# Designing a minibinder for a Holliday junction resolvase

The target is a Holliday junction resolvase from a viral metagenome.

Target sequence: MTTNKEVFIGIDNGVTGSIGIITPEQILYIPTPTITVQDYTKRKKTINRINFNITKFILARACDRKTMVLLERPMINPDRFNQSIIAARAYEATLIIVEELGISHDWIDSRKWQKLFFPEEIIGTGTKMLKLYSNSVGKRLFPDVDIGNLDDYDGLLIAEYCRRLYG

Starting binder: DDDDDDDDDDDDEFRAVRRQIKQYLRLVFLFKRYFKDPKAIVELVEHFKPSAERMLSRSSPSSKRIVRRFLKTLDKFLEKYEKLARDR

All structures and effects described here are computed predictions about the binding interface, not measurements.

## R19L and L44D

Problem: How does the starting binder respond to R19L in helix 1 and L44D in helix 2?

Solution: The predicted effect is strongly negative, and the start remains the running best. Binder R19 only grazes target N48, whereas L44 rests against target F57. The variant cannot be placed reliably on the target. A charge beside that aromatic ring is a likely cause, though neither substitution is tested alone.

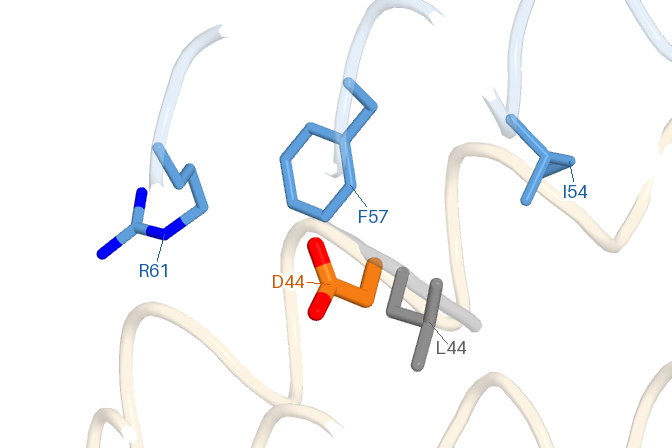
L44D overlaid on the earlier pose, with the old side chain gray, the new one orange, and target I54, F57 and R61 blue. In every panel, a dashed line is a polar contact in that particular model; only those that persist from model to model count as bonds in the text.

## F48V

Problem: What does a smaller hydrophobic side chain, F48V, do in helix 2?

Solution: It comes out ahead in the prediction and becomes the running best. Valine keeps phenylalanine's contact with target I54, though binder H47 loses its own. Binder Q20 and Y24 gain hydrogen bonds to target T34, and Q20 meets target I35. The reduced bulk may let helix 1 settle more favorably.

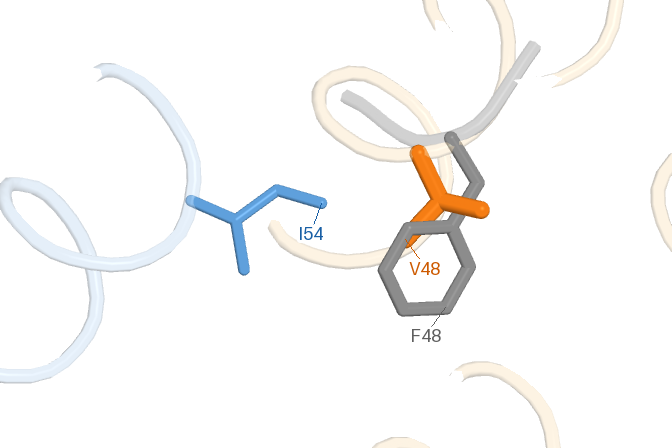
F48V beside target I54.

## Y24M and A40G

Problem: What follows from Y24M in helix 1 with A40G in helix 2?

Solution: The predicted effect is negative, so both are dropped. Binder Y24 lies against target I54 and hydrogen-bonds to target N51 and the T34 backbone. Methionine, lacking the ring and hydroxyl, only brushes T34. Position 40 stays marginal to target F57 and R61, but glycine could contribute by loosening the helix.

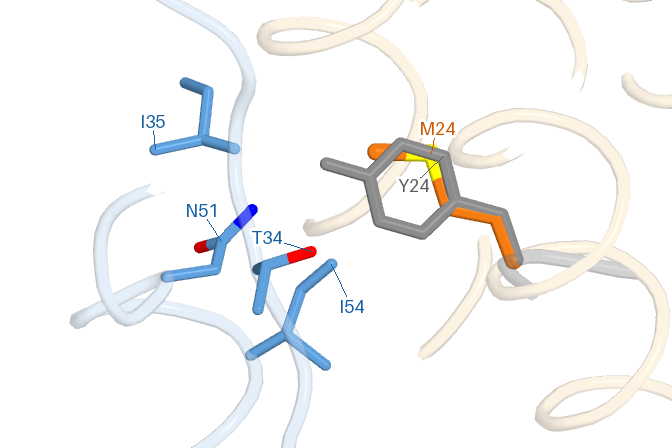
Y24M with target T34, I35, N51 and I54.

## A16Q

Problem: Does a longer, polar side chain, A16Q, matter in helix 1?

Solution: The prediction is about level, and alanine stays. It skims target T36 and T46, and glutamine adds only a glancing contact with target N48.

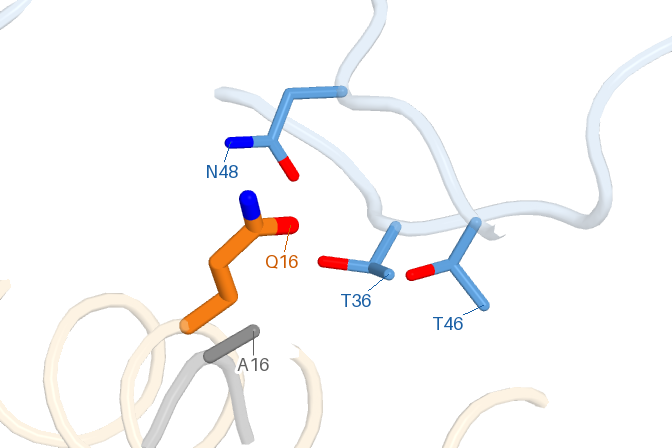
A16Q near target T36, T46 and N48.

## Y34F

Problem: What happens when Y34F removes a hydroxyl from helix 1?

Solution: The predicted effect is neutral, and the running best keeps tyrosine. Either residue lies against target Q26 and L28 and hydrogen-bonds to that glutamine through its own backbone. Phenylalanine also reaches target I27. Here the hydroxyl appears dispensable.

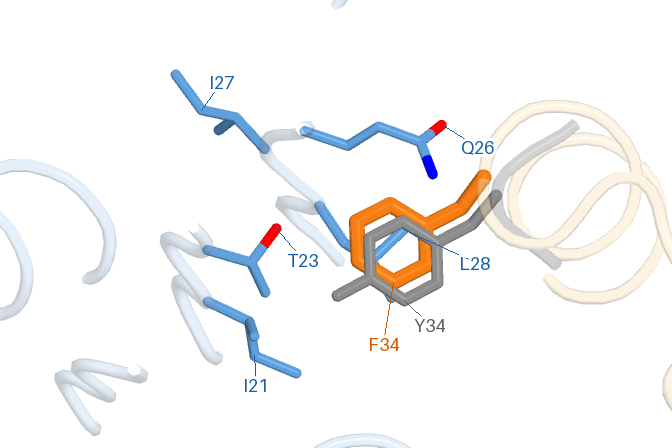
Y34F among target I21, T23, Q26, I27 and L28.

## E43R and V48S

Problem: How do E43R and V48S, both in helix 2, fare together?

Solution: They come out far behind in the prediction and are discarded. In the running best, E43 lies on target F57 and forms a salt bridge with target R61, while V48 meets target I54. The variant has no dependable modelled position. Arginine may repel R61, and polar serine may suit I54 poorly.

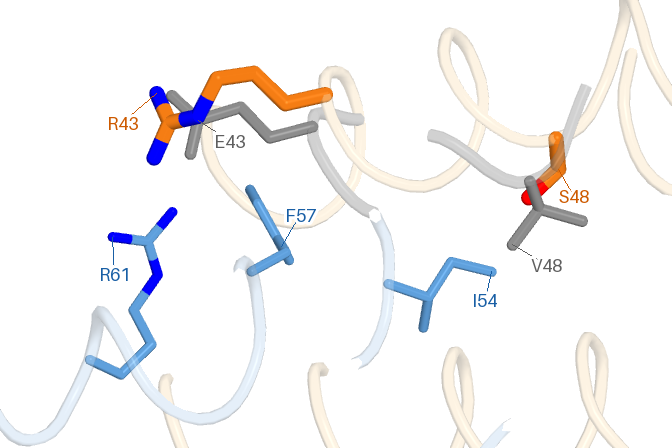
E43R and V48S overlaid on the earlier pose, with target I54, F57 and R61.

## E43Q

Problem: What if E43Q neutralizes the charge at this position?

Solution: The predicted effect is negative, so glutamate stays. Glutamine preserves the contact with target F57 but loses the salt bridge to target R61, and binder Y34 parts from target L28. Since the side chains are similar in size, charge probably matters.

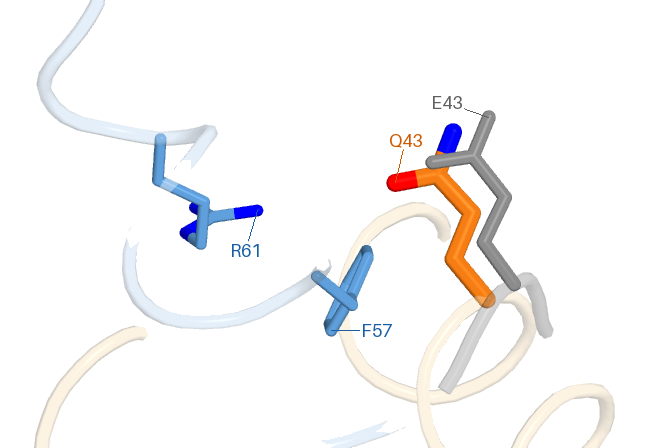
E43Q beside target F57 and R61.

## A16P

Problem: How does helix 1 respond to A16P?

Solution: The variant comes out about even in the prediction and is not kept. Proline often disrupts helices, yet here it makes the same faint contacts as alanine with target T36 and T46.

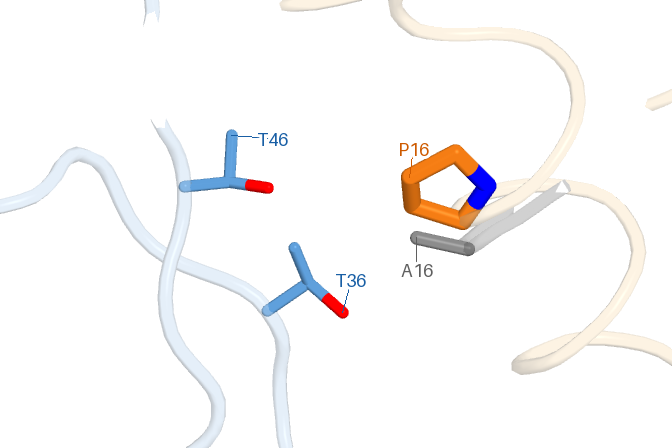
A16P near target T36 and T46.

## Q20N and R26Q

Problem: What comes of shortening two helix 1 side chains with Q20N and R26Q?

Solution: The predicted effect is positive, and both join the running best. Binder Q20 hydrogen-bonds to target T34 and T36 and touches target I35. N20 keeps only the T36 backbone bond and rests against that residue, as binder A16 now does. Binder R26 has a salt bridge and a hydrogen bond with target D146, whereas its replacement merely grazes target N149. Binder Y24, L27 and Y34 also lose contacts, so the contacts do not explain the gain.

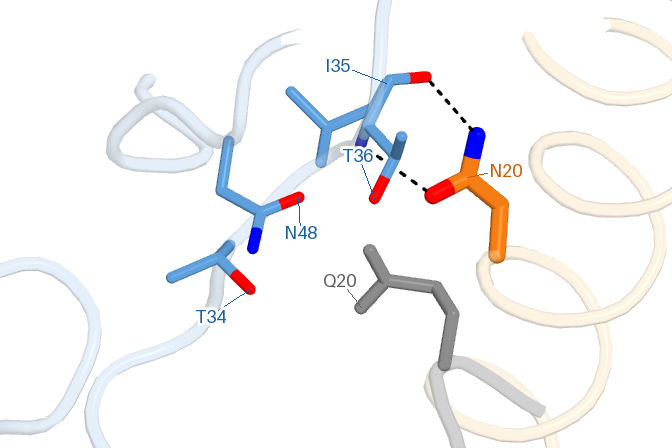
Q20N with target T34, I35, T36 and N48.

## Y34F after Q20N and R26Q

Problem: How does Y34F fare in this running best?

Solution: It comes out behind in the prediction, and tyrosine stays. The ring still meets target L28, but the binder backbone loses its hydrogen bond to target Q26, while binder D37 gains a salt bridge to target R61. The lost bond does not involve the hydroxyl, suggesting an indirect effect that depends on the surrounding sequence.

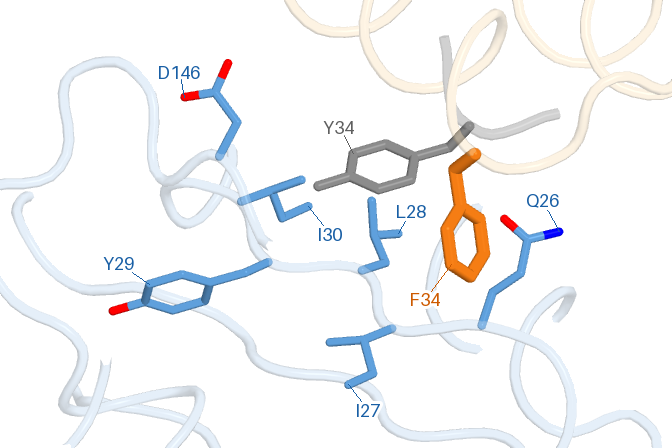
Y34F with target Q26, I27, L28, Y29, I30 and D146.

## D1G, E13Q, L30N and R58I

Problem: What results from D1G at the binder's tip, E13Q and L30N in helix 1, and R58I in helix 2?

Solution: The variant comes out ahead in the prediction, and all four carry forward. Binder L30 rests on target I30, whereas N30 uses its amide to hydrogen-bond to the target Y29 backbone. Previously without steady contacts, position 13 now meets target T46, and position 58 meets target V37 and Q38. Position 1 stays free.

The binder also shifts. Its N20 trades packing for added hydrogen bonds to target T34 and T36, and its R33 loses a salt bridge to target D146. No single substitution can take the credit.

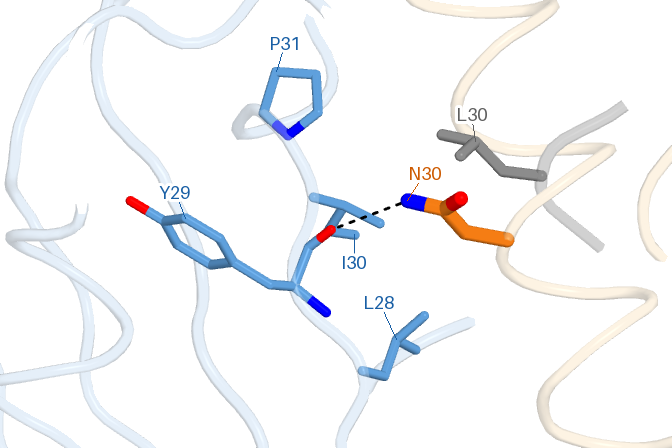
L30N beside target L28, Y29, I30 and P31.

## A16E and D37Y

Problem: What do A16E in helix 1 and D37Y in the connecting loop do?

Solution: Their predicted effect is negative, and neither is kept. Binder D37 pairs with the charge of target R61, but tyrosine finds no stable partner. Position 16 remains peripheral, near target T36. Binder N20 also loses its bonds to the target T34 and T36 backbone. Either substitution could be responsible.

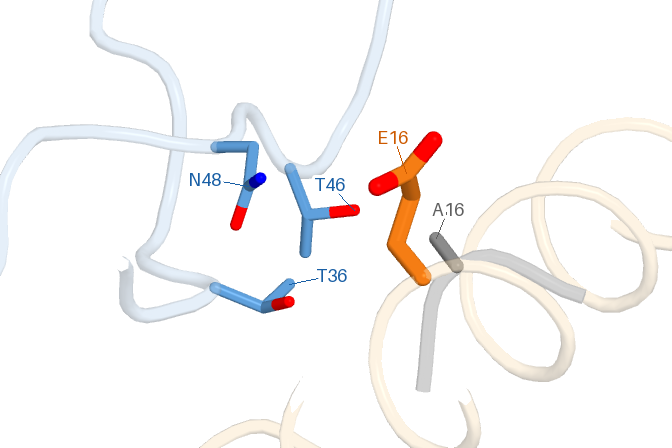
A16E near target T36, T46 and N48.

## K22R

Problem: Does exchanging positive side chains with K22R matter in helix 1?

Solution: The prediction is essentially unchanged, so lysine stays. Both residues only brush target N149.

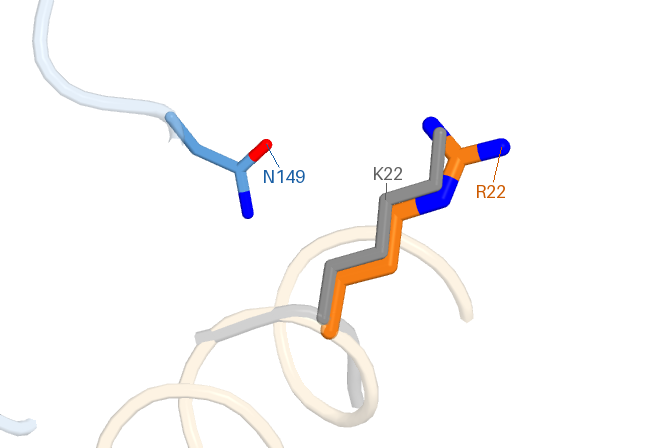
K22R near target N149.

## L27I

Problem: What happens when L27I moves a side-chain branch closer to the helix 1 backbone?

Solution: The predicted effect is strongly positive, making this the running best. Leucine contacts target I30 and I58, while isoleucine nestles against target I30, P31 and P33. New contacts also join binder Y24 to target T34, binder Q26 to target G148, and binder L44 to target I58. With size unchanged, the gain probably reflects a better shape for this nonpolar patch.

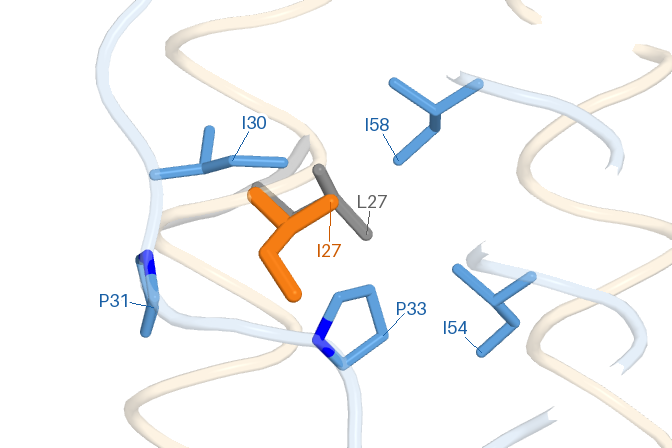
L27I among target I30, P31, P33, I54 and I58.

## Y34F and H47L

Problem: How does Y34F combine with H47L in helix 2?

Solution: The pair comes out about level in the prediction and is set aside. F34 keeps tyrosine's contacts and adds target T23. Leucine, like histidine, lies against target N53 and F57. Target R61 gains a contact with binder A40 but loses its salt bridge to binder E43, changes that may offset each other.

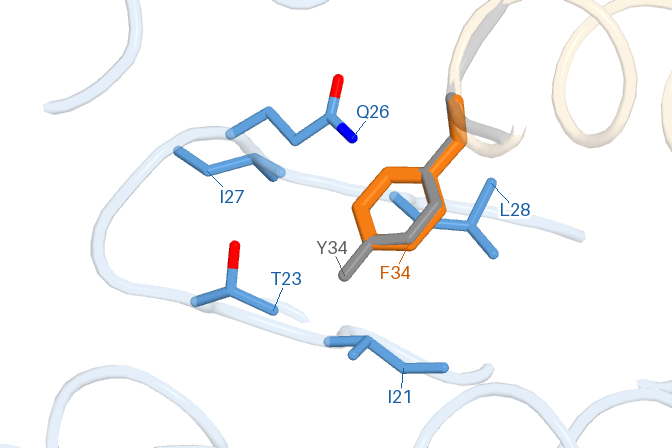
Y34F with target I21, T23, Q26, I27 and L28.

## D9L and Y34F

Problem: What if Y34F is paired with D9L, early in helix 1?

Solution: The predicted effect is neutral, leaving the running best unchanged. Position 9 swaps target K44 for K45, and F34 again adds target T23. An added contact need not improve a design.

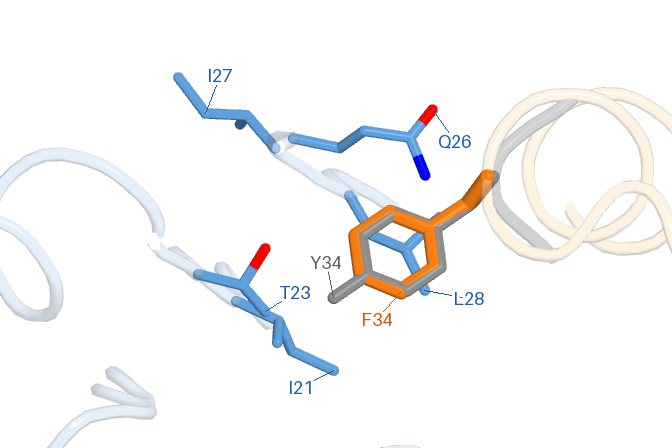
Y34F beside target I21, T23, Q26, I27 and L28.

## F31D and E43I

Problem: What follows from F31D in helix 1 with E43I in helix 2?

Solution: The variant falls far behind in the prediction and is dropped. No reliable arrangement of the complex emerges. Binder F31 normally covers target F57, I58 and R61, so aspartate would bring charge onto a largely hydrophobic surface. Isoleucine also cannot replace the salt bridge from binder E43 to target R61. Both may contribute.

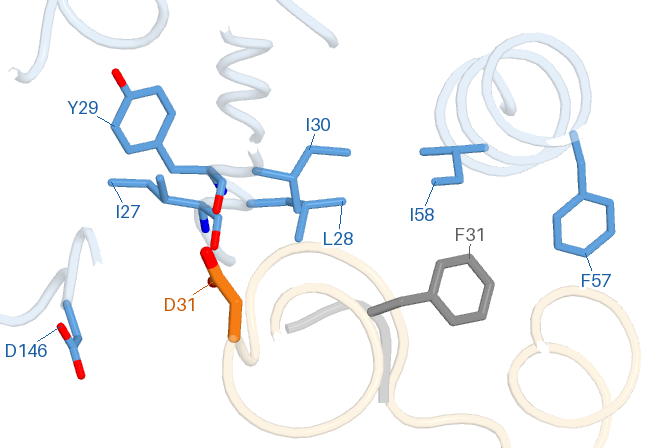
F31D overlaid on the earlier pose, with target I27, L28, Y29, I30, F57, I58 and D146.

## E43Y

Problem: How does an aromatic ring, E43Y, fare beside target F57?

Solution: The predicted effect is negative, and glutamate stays. Tyrosine still meets F57, and binder I58 gains a contact with target T36, but the salt bridge to target R61 disappears. As with E43Q, the missing charge is the likely cost.

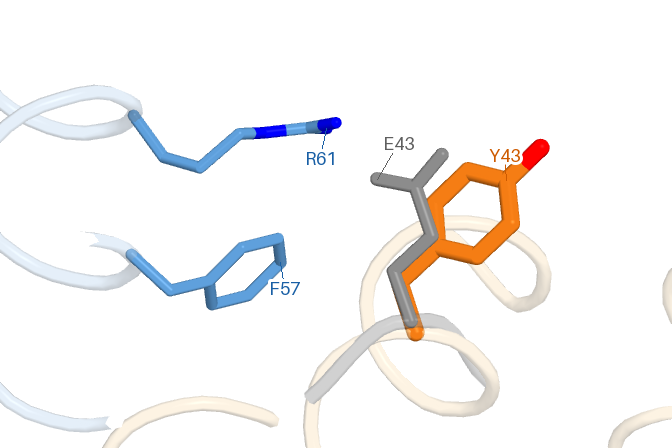
E43Y beside target F57 and R61.

## What this target wants from a binder

The overall best carries D1G, E13Q, Q20N, R26Q, L27I, L30N, F48V and R58I. It comes out far ahead of the start in the prediction, with a confidently modelled interface.

Final binder: GDDDDDDDDDDDQFRAVRRNIKQYLQIVFNFKRYFKDPKAIVELVEHVKPSAERMLSISSPSSKRIVRRFLKTLDKFLEKYEKLARDR

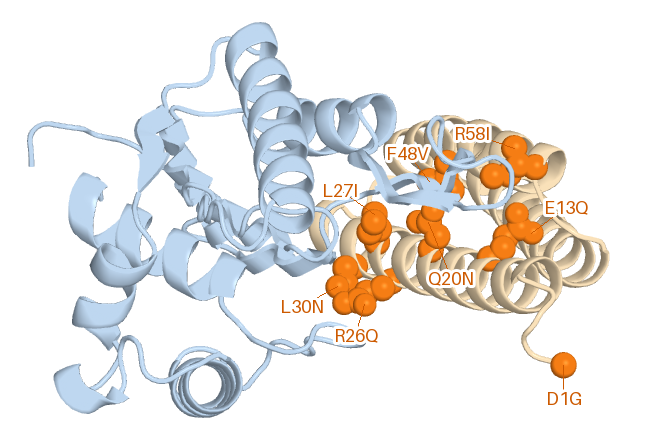
The final complex, with the target pale blue, the binder pale orange, and side chains that differ from the start as orange spheres.

The predictions favor a closely fitted hydrophobic center. Isoleucine at binder position 27, against target I30, P31 and P33, and valine at 48, against target I54, each help as single substitutions. Binder F31 and L44 cover target F57 and I58.

Around this center, the favored design uses polar side chains to reach the target's backbone: binder N20 to target T34 and T36, binder Y24 to target T34, binder Q26 to target I147 and N149, and binder N30 to target Y29. None of these is tested alone. Acidic binder residues D37 and E43 complement target R61, with the clearer evidence for E43.

Binder positions 16 and 22 tolerate the single substitutions tried, while tyrosine is the safer choice at 34. The predictions argue against removing the charge at 43 and, from combined substitutions only, against aspartate at 31 or 44 and serine at 48.